# Nanobody substitutions against transcription elongation factor A protein 1-like

Target sequence: MAKNQEVEYIAKKLDKMVHKKNTDGALDLLRELKNIKMSLETLQSTRVGMSVNAVRKHSSEEEVQTLAKVLIKSWKKLLDGAEGKPEEKEKKNEDSPVRSSSTSKGSDSTEKRSVAH

Starting nanobody sequence: QVQLVESGGALVQPGGSLRLSCAASGFTISDNIMRWYRQAPGKEREWVAGILVEFDAISYEDSVKGRFTISRDDARNTVYLQMNSLKPEDTAVYYCAARVRLNRRSGETETYWGQGTQVTVSS

Co-folded model of the target and the binder:
Amino acid sequence: MAKNQEVEYIAKKLDKMVHKKNTDGALDLLRELKNIKMSLETLQSTRVGMSVNAVRKHSSEEEVQTLAKVLIKSWKKLLDGAEGKPEEKEKKNEDSPVRSSSTSKGSDSTEKRSVAH
Amino acid sequence: QVQLVESGGALVQPGGSLRLSCAASGFTISDNIMRWYRQAPGKEREWVAGILVEFDAISYEDSVKGRFTISRDDARNTVYLQMNSLKPEDTAVYYCAARVRLNRRSGETETYWGQGTQVTVSS
């Protein structure tokens, strides 16, 4: 089973638990998530971050709240530039902010603020 | 078509503040990862801050932590970078970048960049 599909399945089960206001079994699902090596790709594609956060907010069980917080904290570290940083060495277009895939225009800051105002 | 337009760069004195904006079009920021980078003259572009907008997961590069704050306005589809206590070493072109989900099932993403906005901190 592809990792995204497994994570998405868990996310859907967590969402259903929150919808039904019954989070029995949530702790086991959160433990399964802790054992999966998470990536930004999977976080974005599955929306599991929202599902875990909703369980954290809905559950009155401290252990569920705590594990959900741990997961979210660990996933915040993935934002740390590792994936979005420009390629510098490999090919080209290292420092090319208008690379490609988007039009990117309007880079002139029309608002200048001279604090010496 | 995906576009990112940064604005708000200016010349300010040390200790000053600026707020940068990154207006996005062609996709909704709420499902995506938005980041700020900067590039000083003669240096490599470096990551500054990031947010996974969906659930406000936020991270900062150590040198800006406590001084810079990333935030979002979903109604305007815009991400902000509030920069306080600015220092001369913060002088750079600041770029907004988006890691956009192209296909939910495959997990395919692509990174788009704005053209940058100049921030200069000098007396």

The target is transcription elongation factor A protein 1-like, and the binder is a 123-residue nanobody (VHH). Residues are numbered sequentially along each chain, without an antibody numbering scheme. All structures and binding outcomes here are computed, and none is measured.

The site is largely helical. In the starting model, the binder's three CDR loops meet the target between Leu40 and Met50, a stretch that includes polar Gln44 and positively charged Arg47. CDR1, CDR2 and framework residue Trp47 also reach a second target stretch, from Lys76 to Gly81. Each design is made from, and compared with, the working design: the best so far, initially the starting nanobody.

## 1. R99K

The R99K variant's affinity for the target is estimated to be lower than that of the working design. In CDR3, Arg99 lies against target Leu40 and Gln44, hydrogen-bonds to Gln44 and forms a salt bridge with Glu83. Lysine keeps the charge but yields no reliable pose, suggesting that arginine's reach or its guanidinium group matters.

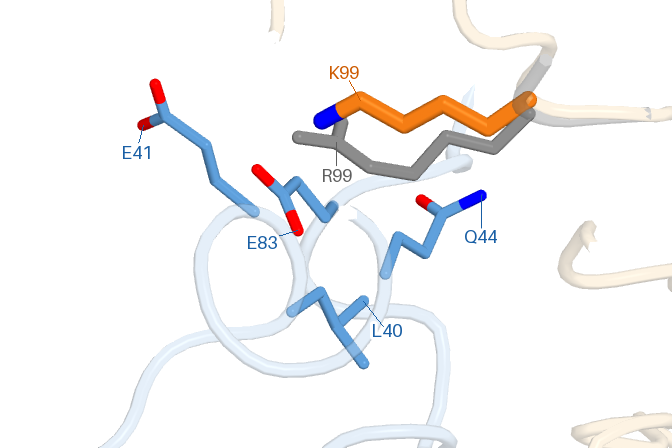
R99K overlaid on the earlier pose, with the old side chain in gray, the new one in orange and target Leu40, Glu41, Gln44 and Glu83 in blue. Throughout, dashed lines are the polar contacts of just the one model drawn; the text counts only contacts that most of the models share.

## 2. I51W

In our computational screen, I51W is predicted to weaken binding. Ile51 in CDR2 only grazes target Leu79, and the variant cannot be placed with confidence. So little contact explains little, though the large indole may disturb the binder's own packing.

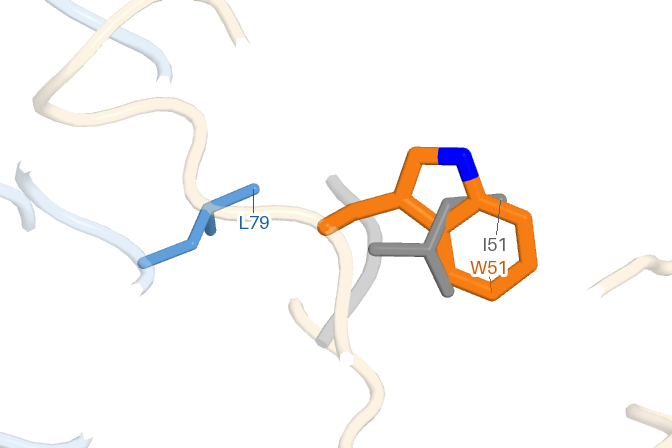
I51W overlaid on the earlier pose, beside target Leu79.

## 3. R35L

Applied to this binder, R35L is predicted to be detrimental to binding. Arg35 in CDR1 hydrogen-bonds to the backbone of target Leu79. A leucine side chain cannot donate that bond, which may be why the variant's binding mode is uncertain.

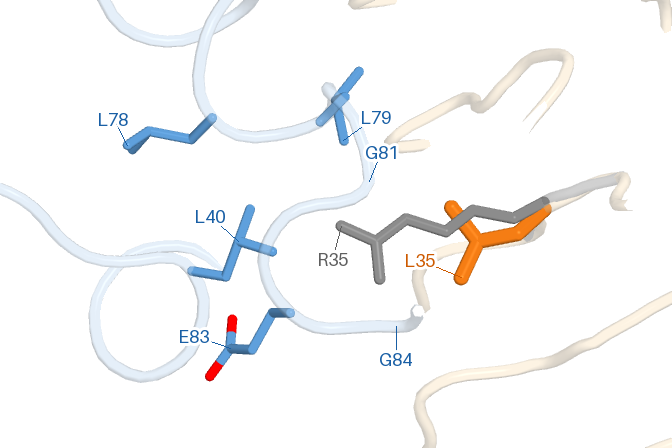
R35L overlaid on the earlier pose, near target Leu40, Leu78, Leu79 and Glu83.

## 4. G107V

The binder with G107V is expected to bind about as avidly as the working design. Gly107 in CDR3 brushes target Glu41 and Ser45; valine does likewise and just reaches Asn4. As the pose shifts, binder Arg35 settles against target Leu79, while target Arg47 loses both its salt bridge to binder Glu54 and its like-charge proximity to binder Arg101. These changes may cancel, and the substitution is not kept.

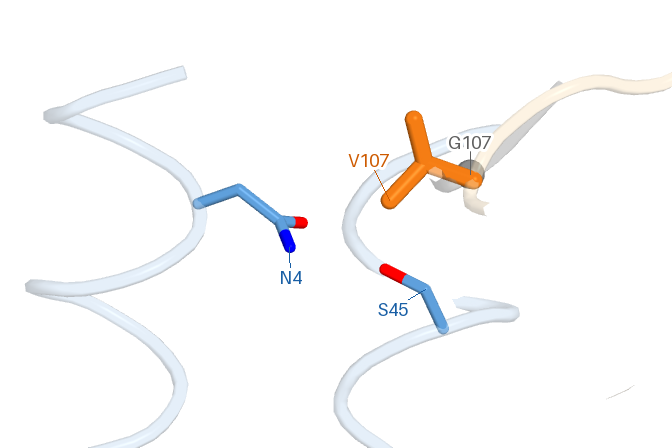
G107V with target Asn4 and Ser45, the old binder overlaid on the new pose.

## 5. S59Q

The estimated affinity of the S59Q variant falls below that of the working design. Ser59 in CDR2 sits against target Leu79, whereas the glutamine variant has no dependable pose. The longer side chain may not fit this close approach.

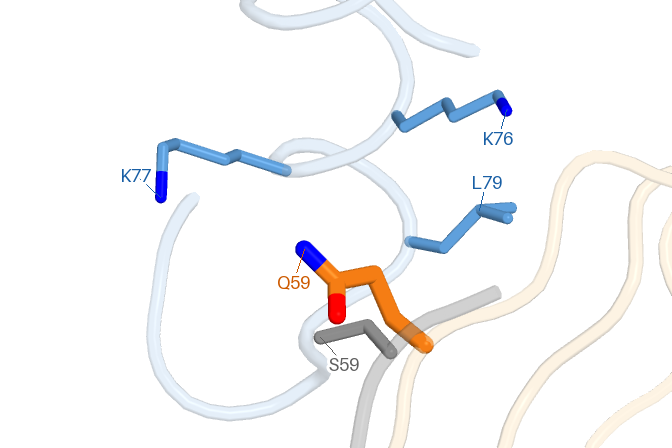
S59Q with target Lys76, Lys77 and Leu79.

## 6. E110Y

The screen predicts weaker binding for E110Y. Glu110 in CDR3 has no persistent target contact, and the variant's placement is unresolved, so the contacts do not explain the loss.

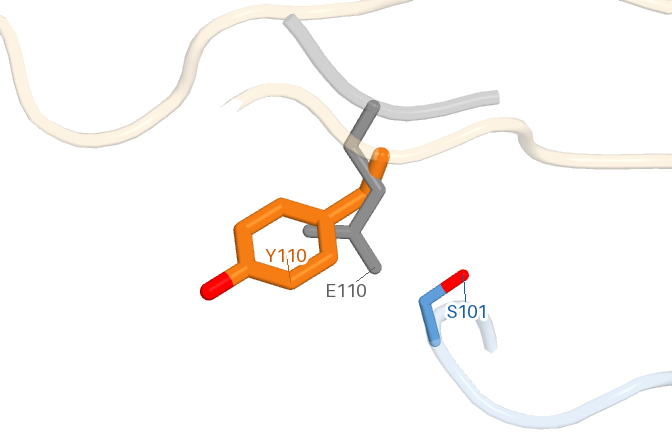
E110Y overlaid on the earlier pose, with target Ser101.

## 7. I58W

In this binder, I58W is predicted to harm binding. Ile58 in CDR2 lightly touches target Lys76 and Leu79, and no convincing complex emerges with tryptophan. Its bulk could displace neighbouring binder residues that meet the target more directly.

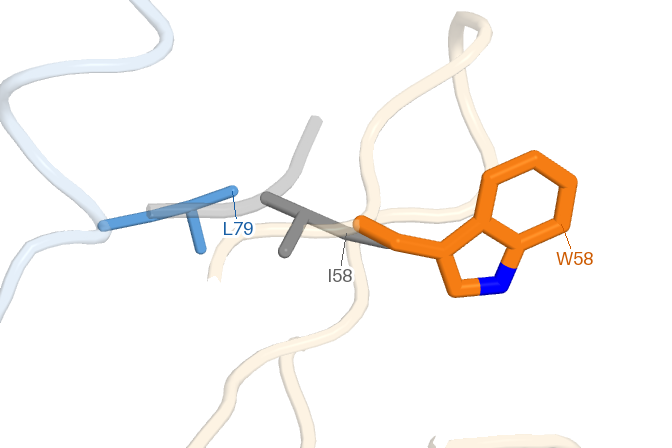
I58W beside target Leu79.

## 8. R99Y

With R99Y, the binder is expected to hold the target less avidly than the working design. Tyrosine cannot reproduce the arginine's salt bridge to target Glu83, and the model is too uncertain to show whether the Leu40 and Gln44 contacts survive. Together with R99K, this suggests that neither charge nor bulk alone replaces arginine.

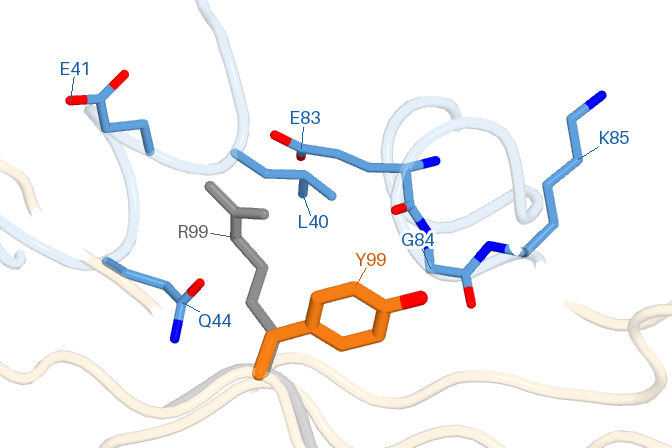
R99Y overlaid on the earlier pose, near target Leu40, Glu41, Gln44 and Glu83.

## 9. F55Y

The F55Y variant's affinity is estimated to be lower than the working design's. Phe55 in CDR2 rests on target Gly49, where the lack of a side chain lets a ring approach the helix closely. Tyrosine gives no trustworthy pose; its hydroxyl may be crowded or buried without a partner.

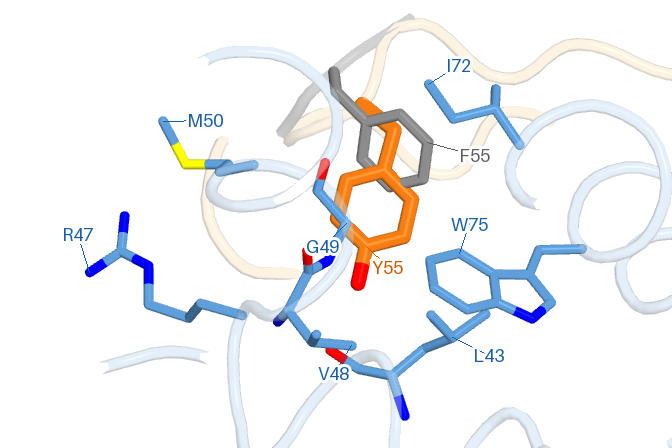
F55Y overlaid on the earlier pose, near target Leu43, Gly49, Met50, Ile72 and Trp75.

## 10. I51Y

Our screen predicts that I51Y weakens binding. The isoleucine's marginal contact with target Leu79 gives way to a poorly defined complex. Both aromatic replacements here lose ground, which suggests limited room within the binder. The starting nanobody remains the working design.

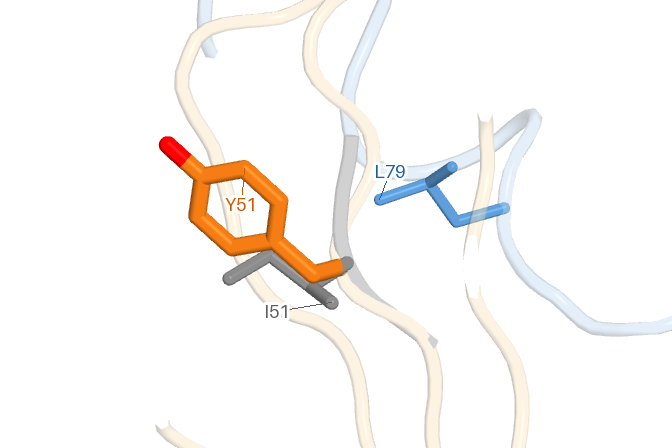
I51Y overlaid on the earlier pose, beside target Leu79.

## 11. A57L

Applied to this binder, A57L is predicted to be highly beneficial for binding. Ala57 in CDR2 contacts only target Lys76, while leucine reaches Trp75, Lys76 and Leu79. The branched side chain probably covers nonpolar surface that a methyl group leaves open.

The pose shifts, bringing binder Phe55 against target Asn53. Binder Asp31 and Glu54 lose their salt bridges to target Arg47, and Glu54 stops packing against it, but the new packing apparently outweighs these losses. A57L is carried forward.

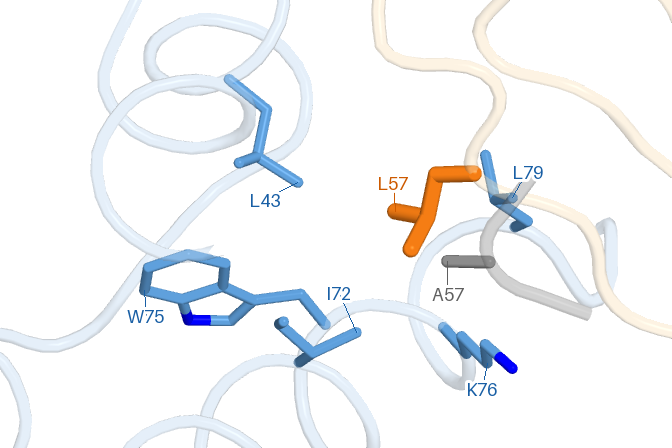
A57L with target Leu43, Ile72, Trp75, Lys76 and Leu79.

## 12. R101L

The binder with R101L is expected to bind more avidly than the working design. Arg101 in CDR3 hydrogen-bonds to the backbone of target Gln44; leucine instead lies against Ser45. In the adjusted pose, binder Arg104 takes over the Gln44 backbone bond, and binder Asp31 and Glu54 regain their salt bridges to target Arg47. Removing a positive charge from this neighbourhood may help. R101L joins A57L in the working design.

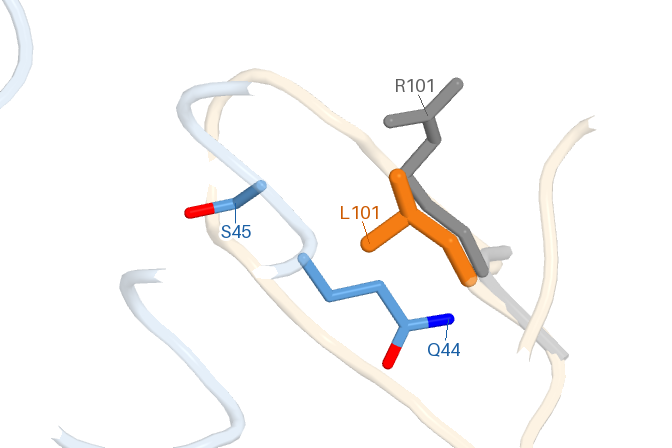
R101L with target Gln44 and Ser45, the old binder overlaid on the new pose.

## 13. E54N

The E54N variant's affinity is estimated to be higher than that of the working design. Glu54 in CDR2 pairs with target Arg47 and rests against Met50, and asparagine keeps only the Met50 contact. The pose moves, so that binder Phe55 reaches target Ile72 and binder Arg104 loses its bond to the target Gln44 backbone. A shorter, neutral side chain may let CDR2 seat better on the nonpolar surface. E54N is carried forward.

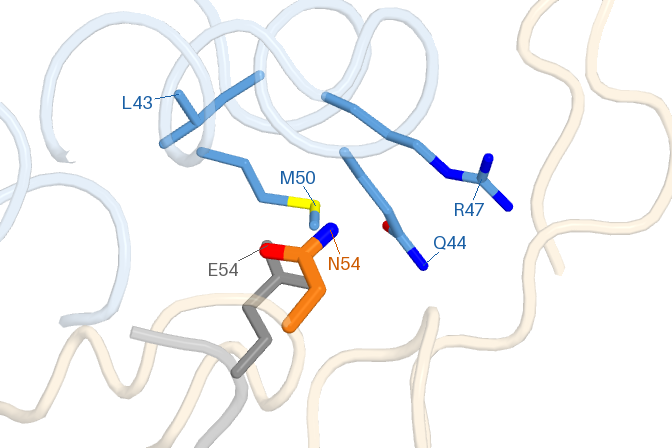
E54N with target Leu43, Gln44, Arg47 and Met50.

## 14. D31N

In the screen, D31N is predicted to leave binding essentially unchanged. Asp31 in CDR1 makes a backbone hydrogen bond with target Gln44 and a salt bridge with Arg47, whereas asparagine only skims Gln44. The shifted pose also separates binder Arg104 from target Arg47, removing both packing and a like-charge approach. Reduced repulsion may offset the lost bonds. Asp31 stays.

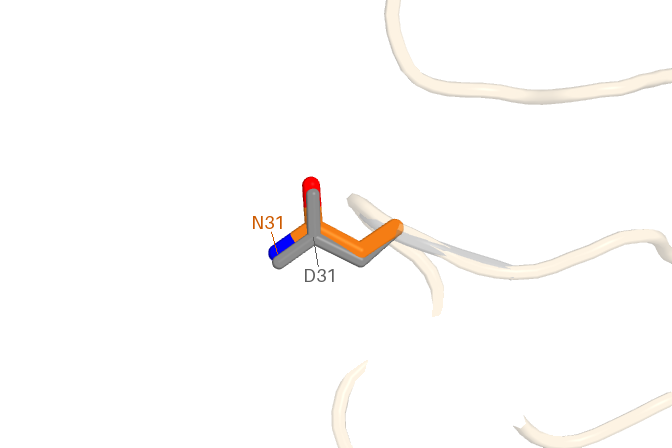
D31N with the old binder overlaid on the new pose and no target residue near enough to draw.

## 15. N32Q

Applied to the working design, N32Q is predicted to be neutral for binding. Both amides at this CDR1 position hydrogen-bond to target Gln44, and a shift in pose seems to absorb the extra length. Asn32 is retained.

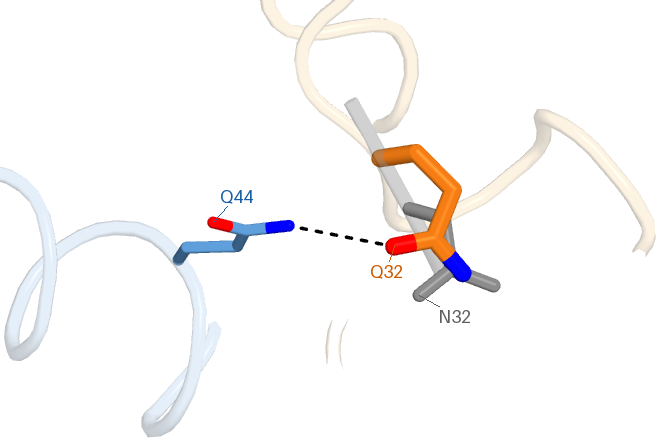
N32Q beside target Gln44.

## 16. T111K

The T111K binder is expected to engage the target about as avidly as the working design. Although the pose shifts, neither residue at this CDR3 position makes a lasting target contact, consistent with the added charge having little effect. The substitution is not kept.

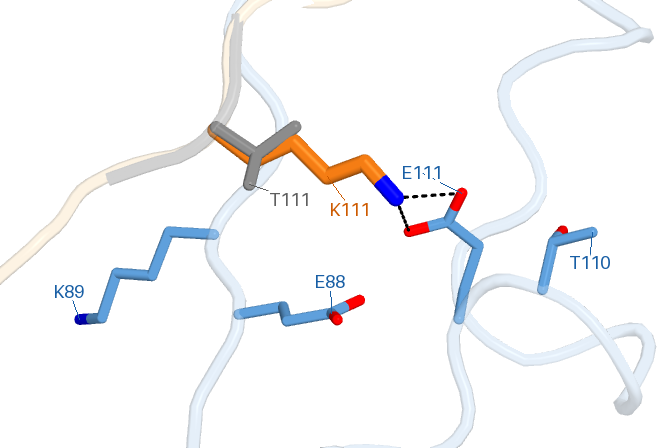
T111K with target Glu88, Lys89, Thr110 and Glu111, the old binder overlaid on the new pose.

## 17. S106H

The S106H variant's affinity is estimated to be close to that of the working design. Ser106 in CDR3 has a glancing contact with target Glu41, and histidine finds no steady partner. The altered pose adds a hydrogen bond from binder Ser59 to the backbone of target Lys76, without a clear net benefit. Ser106 stays.

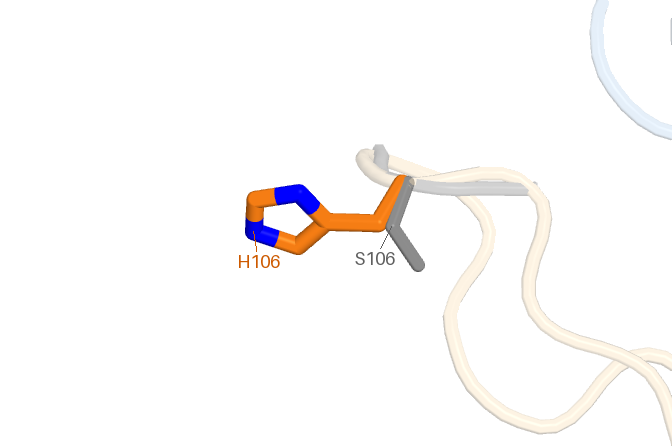
S106H with the old binder overlaid on the new pose and no target residue near enough to draw.

## 18. L101Y

In our computational screen, L101Y is predicted to weaken binding greatly. Leu101 sits against target Ser45; tyrosine contacts both Gln44 and Ser45 and hydrogen-bonds to the backbones of Glu41 and Ser45. The pose shifts, and binder Arg104 loses its packing against target Arg47. These contacts do not readily explain so large a drop, though accommodating the ring may strain the fit elsewhere. Leu101 is retained.

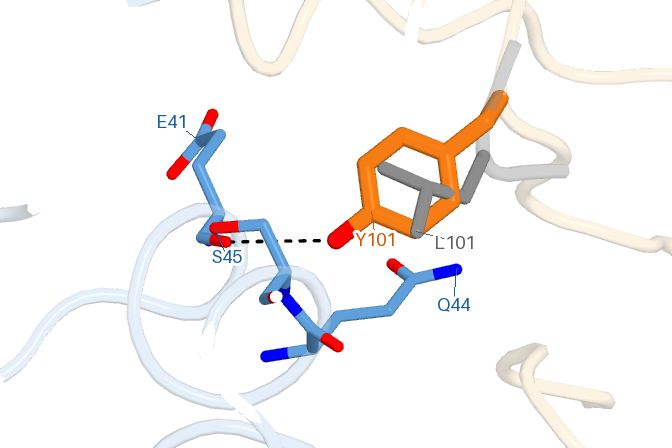
L101Y with target Glu41, Gln44 and Ser45, the old binder overlaid on the new pose.

## The resulting design and the target's preferences

The best design overall is E54N/A57L/R101L, which has a confidently modelled interface and is predicted to bind far better than the starting nanobody.

Final sequence: QVQLVESGGALVQPGGSLRLSCAASGFTISDNIMRWYRQAPGKEREWVAGILVNFDLISYEDSVKGRFTISRDDARNTVYLQMNSLKPEDTAVYYCAARVLLNRRSGETETYWGQGTQVTVSS

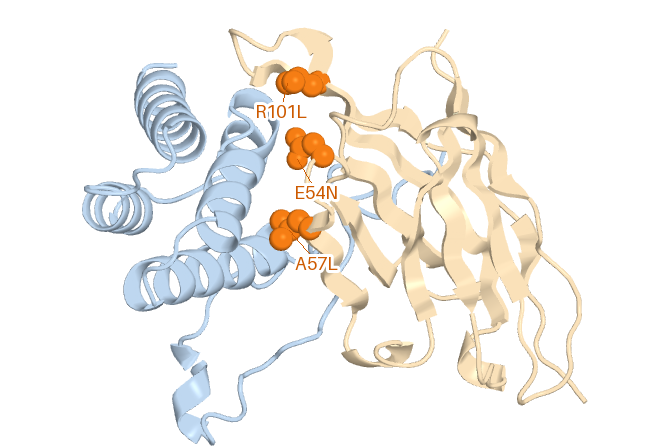
The whole final complex, with the target in pale blue, the binder in pale orange and the E54N/A57L/R101L side chains as orange spheres.

The predictions favor a closely fitted, mostly nonpolar CDR2 face. Leucine at binder position 57 gives the largest gain, covering target Trp75, Lys76 and Leu79. Position 55 prefers phenylalanine to tyrosine against target Gly49, Met50, Asn53 and Ile72. Neutral asparagine is preferred to glutamate at 54, and small serine to glutamine at 59. Binder Ile33, Trp47 and Leu52 supply further packing, although no design tests them.

The favored polar anchors are binder Arg35, bonded to the backbone of target Leu78 and Leu79, and binder Arg99, which engages target Leu40 and Gln44. Either amide serves at position 32, and the charge at 31 appears dispensable. At 101, beside target Ser45, leucine ranks above both arginine and tyrosine.

The predictions argue against replacing either anchoring arginine, and against the aromatic residues tried at binder positions 51, 58 and 110. The substitutions at 106, 107 and 111 offer little. Added hydrogen bonds and salt bridges are a poor guide on their own here: the modelled gains come with neutral side chains of moderate size that fit the target's helical surface.